# A nanobody against a YlxR domain protein

The surface this nanobody covers includes short strands, a loop rich in acidic residues, and a helix whose charged side chains are mixed with hydrophobic ones. It belongs to a YlxR domain-containing protein from Mogibacterium. All structures and binding effects here are computed, and however plausible, none has been measured.

Target sequence: MALNENREPMRRCIGCRSSHPKGEMFRFTCQGMEIHEDITGNDEGRGVYLCKSKSCIEYARKNRAFNRAYKRAIDDKCLSELLGKMLEKTRR

Starting nanobody: EVQLVESGGGLVQTGDSLRLSCAASGSTSSIESMAWFRQAPGKQRELVARVYKSGVTSYADFAKVRFTISRDTAKQTVYLQMSSLRPEDTAVYYCAVTTLWTAYWGQGTQVTVSS

The predicted pose of the binder on its target:
Amino acid sequence: MALNENREPMRRCIGCRSSHPKGEMFRFTCQGMEIHEDITGNDEGRGVYLCKSKSCIEYARKNRAFNRAYKRAIDDKCLSELLGKMLEKTRR
Amino acid sequence: EVQLVESGGGLVQTGDSLRLSCAASGSTSSIESMAWFRQAPGKQRELVARVYKSGVTSYADFAKVRFTISRDTAKQTVYLQMSSLRPEDTAVYYCAVTTLWTAYWGQGTQVTVSS
Repeated sequence: MALNENREPMRRCIGCRSSHPKGEMFRFTCQGMEIHEDITGNDEGRGVYLCKSKSCIEYARKNRAFNRAYKRAIDDKCLSELLGKMLEKTRR
Repeated sequence: EVQLVESGGGLVQTGDSLRLSCAASGSTSSIESMAWFRQAPGKQRELVARVYKSGVTSYADFAKVRFTISRDTAKQTVYLQMSSLRPEDTAVYYCAVTTLWTAYWGQGTQVTVSS
């Protein structure tokens, strides 16, 4: 059965490396050496996506997933603060 | 809650400059970024520029040369300096701020650029 109105784009999580509906994930963009969450979905630049789960966030931190995805130096303080905020958003 | 008031829009001619202002009030310590968006009739709203807490900026391709975003943190006010305006810049310009959890939007200010 085809539901034409239900086709949400799929994106690959940089944590678990599985594809999920775009709306189920956090979106980020990179500006200079800084990574920022794109809450509105309208920010310029290549999007990187991460599941809204503690395990995917912790994987990304441990394995430097953002650095690899953007292939550039990232401000470590900025990234540490960002991941702390993302963990806060997943808390129940 | 954050409240936003835009000002500075109006009718101008091609080639003119215009400065938009947006003052934020309320829970302003929670602001992570401030931005300008625009929406022309029949088109989707699009980012013009954003400034983050750190001072880092981001611009849409169409805005990189002609527009400048800046912020006065003491006044919690964001500005958009628009130069060399063209008829295709005609739109309602919206101020937006983002917090950790959500975005807040102003009412919009009309910019009309005549030939």

Numbering runs sequentially along each chain, with no antibody scheme. At the start, the binder's CDR2 lies against target Q31, E34, H36 and D43, while CDR1 and CDR3 meet the helix at target K85 and K89. Each trial makes substitutions in the working design, the best so far, and is compared with it. Residues belong to the binder unless assigned to the target.

## The strands, loop and helix

Trial 1 is R50S+V56W+S58Q, all in CDR2. R50 forms a salt bridge with target D43, V56 rests against target Q31 and E34, and S58 hydrogen-bonds to target Q31. The combination is predicted to be severely damaging, and no reliable binding arrangement emerges. Losing the charge pair or crowding the strands with tryptophan could each explain this.

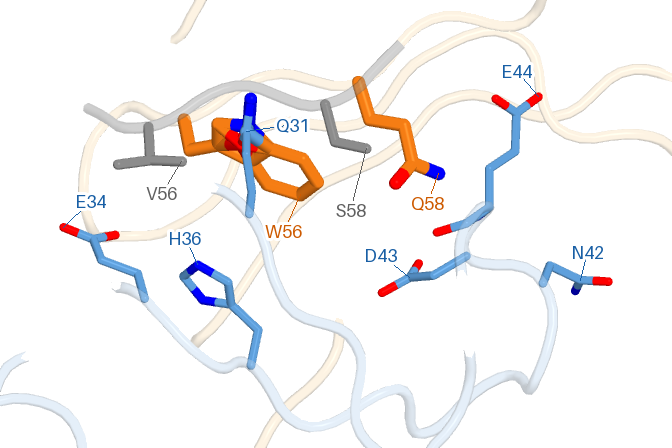
S58Q and V56W near target Q31, E34 and D43, with old side chains gray, new ones orange and target residues blue. Only one of the repeated predictions is pictured each time, with dashes for its possible hydrogen bonds; only those that persist from model to model count as bonds in the text.

Trial 2 moves to CDR3 with L100I+A103V. L100 lies against target K85 and K89, with a backbone hydrogen bond to the latter, while A103 only grazes target T40. The pair comes out ahead in the prediction and enters the working design. I100 keeps the backbone bond and the contact with target K85, and V103 now packs against target I39 and T40. Valine's extra methyl groups plausibly cover this small nonpolar patch better, though neither substitution is tested alone.

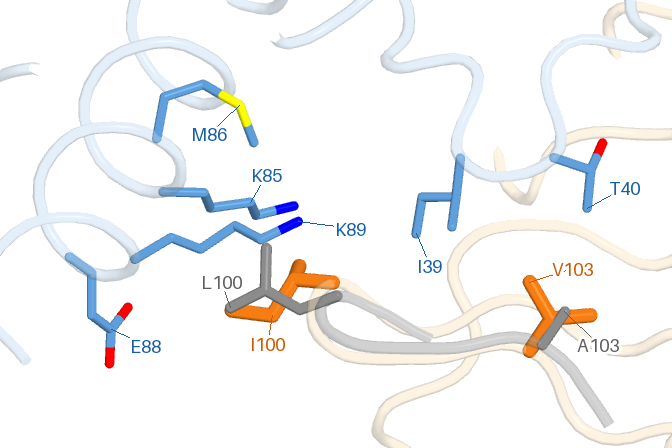
L100I and A103V with target I39, T40, K85 and K89.

## Around target D43 and K85

Trial 3, R50E+S58N, replaces the arginine paired with target D43 and the serine bonded to target Q31. It falls far behind in the prediction, and the model cannot place the binder with confidence. Glutamate would face an aspartate in an already acidic loop, so repulsion is a likely cause, with asparagine's share unknown.

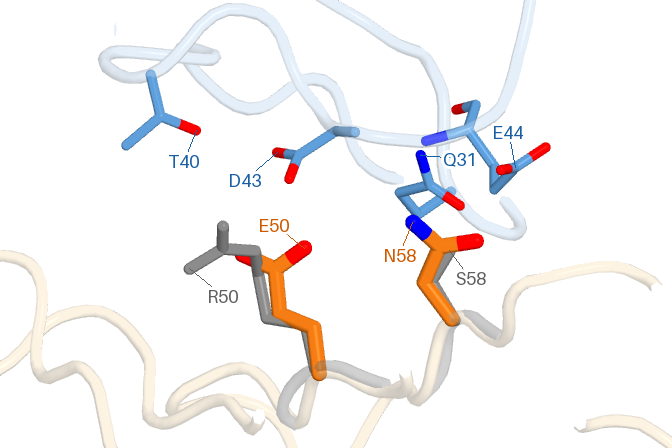
R50E and S58N laid onto the earlier pose, near target Q31 and D43.

Trial 4 is E32W+Y52Q. In CDR1, E32 makes a salt bridge with target K85, and in CDR2 the ring of Y52 lies on target Q31 and H36. The change is predicted to be highly damaging and yields no dependable pose. A charge pair and a broad aromatic surface disappear together, and either loss might matter.

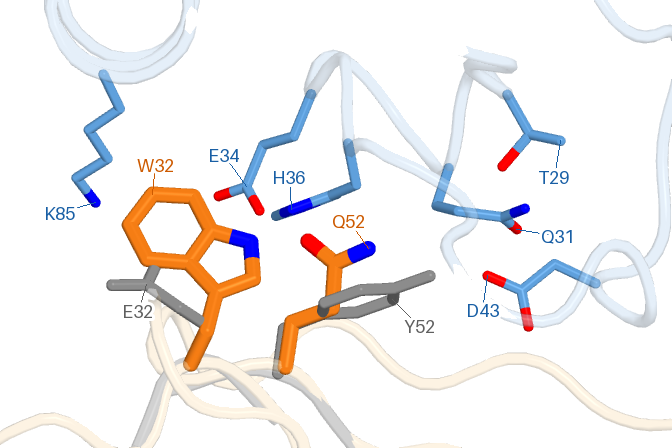
E32W and Y52Q laid onto the earlier pose, near target Q31, H36 and K85.

Trial 5, E32K+T102D, reverses the charge facing target K85 and changes a CDR3 threonine that just brushes target I39. This variant also comes out far behind in the prediction, its placement uncertain. Lysine facing lysine is the more obvious suspect, since T102 has little contact to lose.

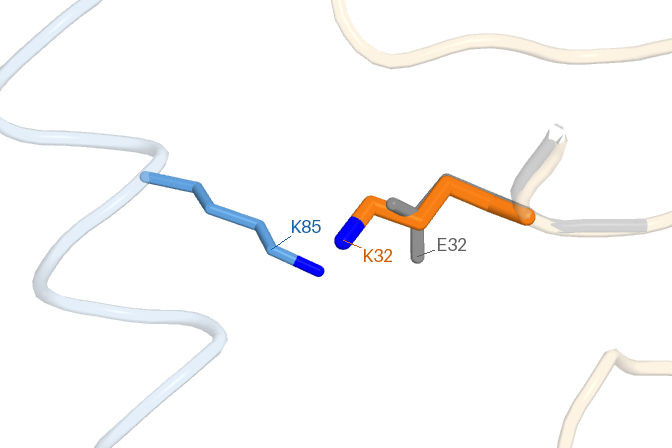
E32K laid onto the earlier pose, beside target K85.

Trial 6 is R50Q+Y52L, altering the salt bridge to target D43 and the ring on target Q31 and H36. The predicted damage is large, and no convincing complex forms in the model. Glutamine can hydrogen-bond but has no charge, and leucine is hydrophobic but not flat, so each may preserve too little of the original chemistry.

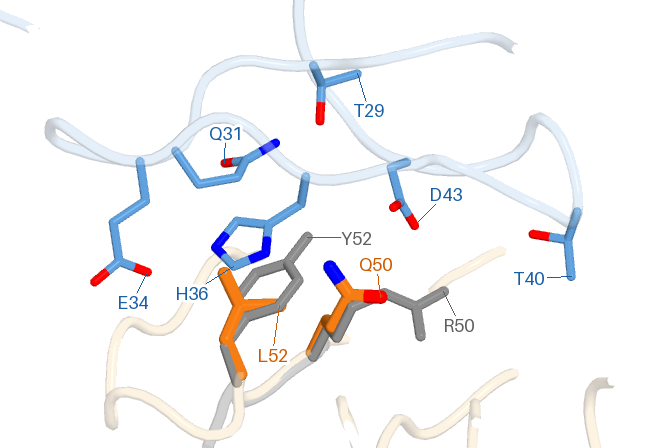
R50Q and Y52L laid onto the earlier pose, near target Q31, H36 and D43.

## The helix face and its neighbours

Trial 7 combines R50K+I100W. R50 both packs against target D43 and pairs with its charge, while I100 touches target K85 and bonds through the backbone to target K89. The pair is predicted to be advantageous, and both substitutions are carried forward.

K50 retains the salt bridge, unlike what serine, glutamate or glutamine could offer, suggesting that positive charge is what this position needs. W100 keeps the backbone bond and spreads across target E81, L82, K85 and M86. Nearby, K53 gains a salt bridge with target E81 and no longer sits close to the like charge of target K85, although L47 loses contact with target D43. The indole's reach to the helix's leucine and methionine is a likely source of the gain, but it is not isolated from R50K.

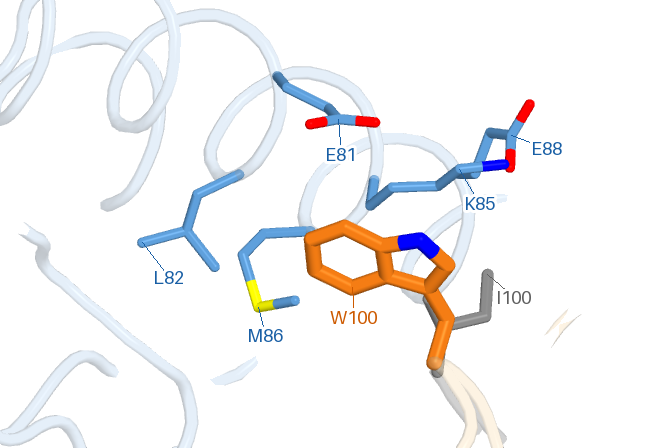
I100W with target E81, L82, K85 and M86.

Trial 8 is K53V+T102P. K53, in CDR2, holds that salt bridge to target E81, and T102 skims target I39. The prediction puts this variant far behind, with no trustworthy pose. Valine cannot pair with a charge, and proline may bend CDR3 out of shape, but the two effects cannot be separated.

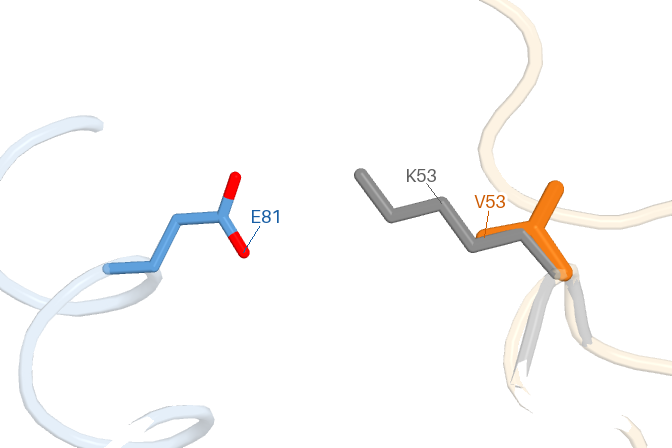
K53V laid onto the earlier pose, beside target E81.

Trial 9, V56L+W100Y, changes the valine on target Q31 and E34 and the tryptophan covering the helix. It comes out behind in the prediction. L56 keeps the same partners. Y100 retains the backbone bond, packs against target K85 and E88, and hydrogen-bonds to the backbone of target K85, but it misses target E81, L82 and M86. The added polar contact probably does not repay the lost hydrophobic coverage.

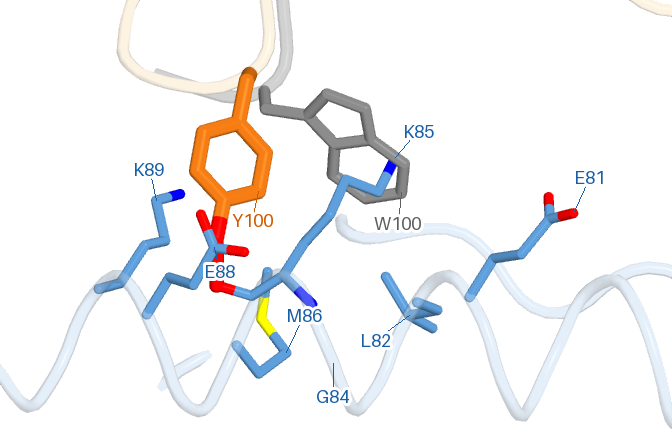
W100Y with target L82, K85, M86 and E88.

## CDR2 between the strands and the acidic loop

Trial 10 is Y52G+V56L+S58G. In the working design, Y52 lies on target Q31 and H36 and now also hydrogen-bonds to target D43. V56 touches target Q31 and E34, and S58 bonds to target Q31. The set is predicted to be very damaging, leaving the binder without a settled position. Because L56 appears in a docked complex in trial 9, suspicion falls on the glycines, which remove side chains and may loosen the loop.

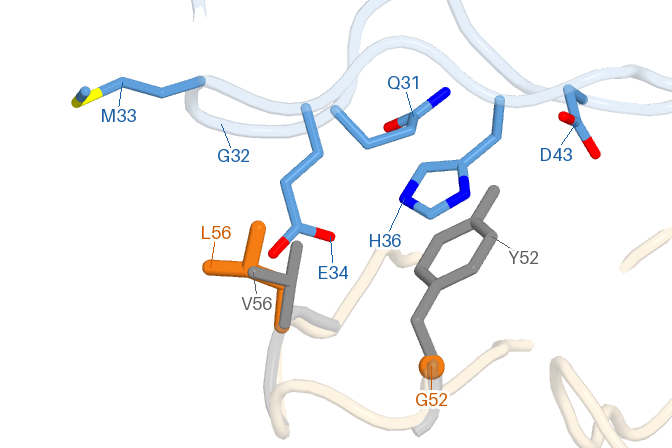
Y52G and V56L laid onto the earlier pose, near target Q31, E34, H36 and D43.

Trial 11 brings together S58Q+T98M+T102D. S58 hydrogen-bonds to target Q31, while both CDR3 threonines make only glancing contact with target I39. The variant comes out ahead in the prediction, and all three substitutions join the working design.

Q58 packs against target Q31 and D43 and hydrogen-bonds to target D43 and the backbone of target E44. Its longer side chain appears to span the gap between strand and loop. M98 and D102 have no lasting target contact, making Q58 the likeliest contributor, though indirect effects remain possible. S58Q and T102D also occur in trials 1 and 5, respectively, so those losses probably arise from the accompanying substitutions or the different background.

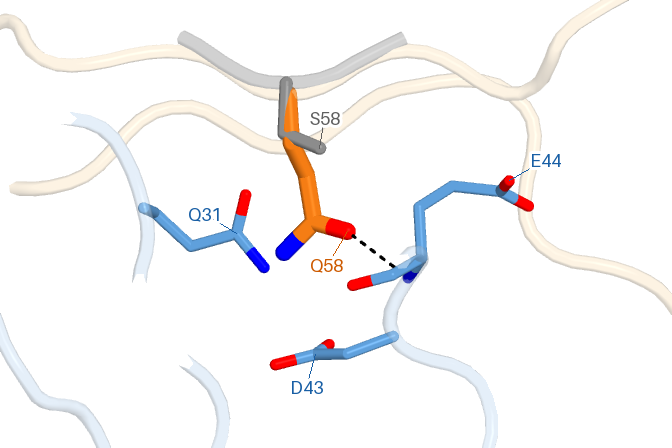
S58Q with target Q31, D43 and E44.

Trial 12, Y52I+S54Q, replaces the tyrosine touching target Q31, H36 and D43 and the serine hydrogen-bonded to target E34. Heavy damage is predicted, and the pose is unresolved. Isoleucine offers neither ring nor hydroxyl, and glutamine may be too long to reproduce serine's bond.

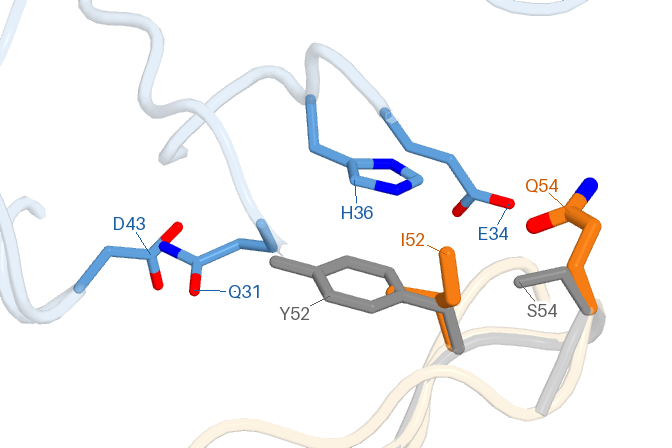
Y52I and S54Q laid onto the earlier pose, near target Q31, E34, H36 and D43.

Trial 13 is S54P+Y59F. S54 bonds to target E34, and Y59, at the end of CDR2, scarcely reaches target E44. The pair lands behind in the prediction. P54 makes no steady contact, and F59 remains peripheral. K53 gains a salt bridge with target E34, but Y52 loses its bond to target D43, and V56 and Q58 no longer pack against target Q31. Proline seems to remove one bond and disturb the surrounding loop as well.

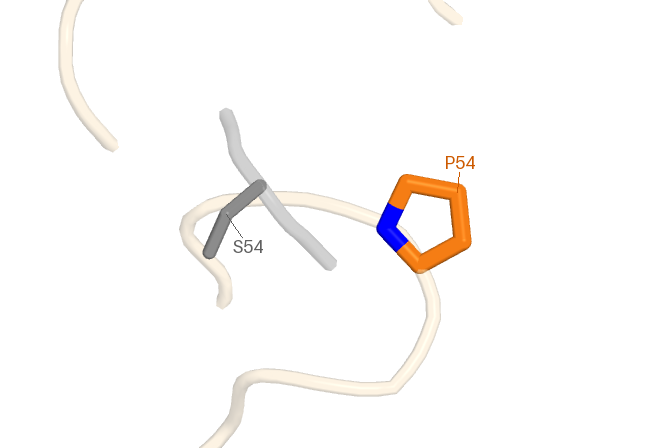
S54P, with the old binder laid onto the new pose and no target residue close enough to be drawn.

Trial 14 is Y52F+Y59D+W101N. Y52 contacts target Q31, H36 and D43, Y59 grazes target E44, and W101 in CDR3 lies along target E88 and K89. The combination is predicted to be strongly damaging. F52 still rests on target Q31 and H36 but cannot hydrogen-bond to target D43. Q58 also loses its bond to that aspartate, while gaining packing against target E44. D59 stays at the margin, and N101 hardly touches target K89 and R92. Weakening the loop and helix contacts at once may explain the size of the loss.

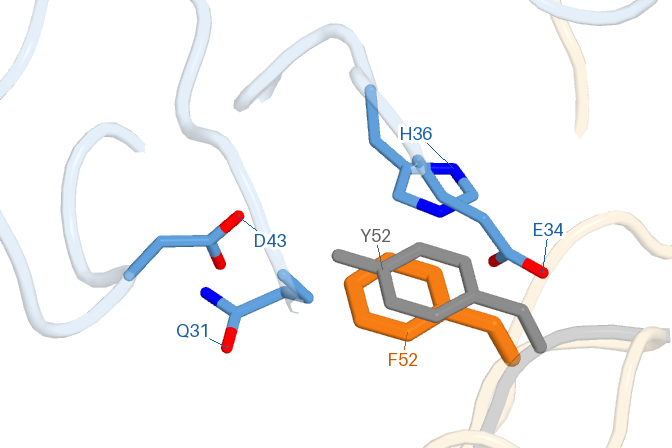
Y52F with target Q31, H36 and D43.

## CDR3 and the end of CDR2

Trial 15, Q58S+W100L, restores two starting residues. Q58 links target Q31, D43 and E44, and W100 covers target E81, L82, K85 and M86. The reversal comes out behind in the prediction. S58 touches only target Q31, and L100 returns to target K85 and K89 with the backbone bond intact. E32 regains its salt bridge with target K85, which has lapsed in the working design, but this apparently cannot offset the shorter reach of both side chains.

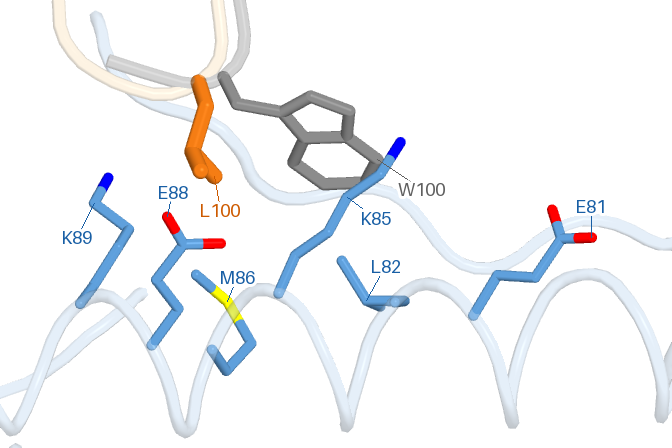
W100L with target L82, K85, M86 and K89.

Trial 16 is Y59G+T99I. Both old residues are marginal, Y59 beside target E44 and T99, in CDR3, beside target I39. The pair is predicted to be damaging. G59 remains marginal and I99 has no consistent contact, so their own contacts do not explain the result. Elsewhere, M98 meets target I39 and E32 pairs with target K85, but K53 approaches that same lysine and W100 loses target E81, L82 and M86. The substitutions may shift how CDR3 presents its tryptophan.

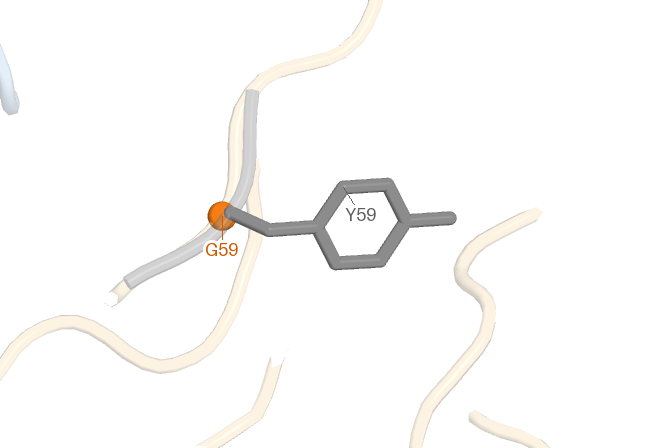
Y59G, with no target residue close enough to be drawn.

## The interface as a whole

The best design overall comes from trial 11 and carries R50K+S58Q+T98M+L100W+T102D+A103V relative to the start. It comes out far ahead of the starting nanobody in the prediction, with a confidently modelled interface.

Final sequence: EVQLVESGGGLVQTGDSLRLSCAASGSTSSIESMAWFRQAPGKQRELVAKVYKSGVTQYADFAKVRFTISRDTAKQTVYLQMSSLRPEDTAVYYCAVMTWWDVYWGQGTQVTVSS

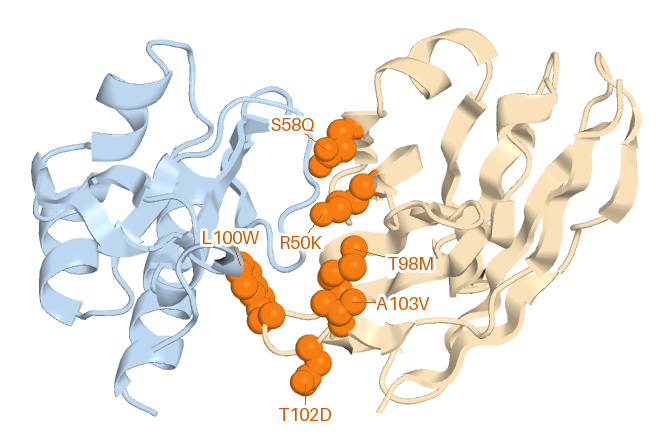
The whole final complex, with the target pale blue, the binder pale orange and side chains that differ from the start as orange spheres.

At the acidic loop, the predictions favor surrounding target D43 with a positive charge at binder position 50, a tyrosine at 52 and a glutamine at 58, which also reaches the backbone of target E44. Along the strands, they favor that tyrosine's ring on target Q31 and H36, a small hydrogen-bonding serine at 54 for target E34, and a compact valine at 56. On the helix, they favor tryptophan at 100, reaching target L82 and M86, and another at 101 along target E88 and K89. Valine at 103 suits target I39 and T40.

The predictions argue against removing the charge at 50, replacing Y52, shrinking the tryptophans, or putting proline or glycine at the loop positions tried. Variants replacing E32 or K53 also fare poorly, although neither holds a steady salt bridge in the final model, where E32 sits near the like charge of target E81. Since every trial combines substitutions, these preferences are inferences, best supported at positions 50, 52 and 100, where several variants agree.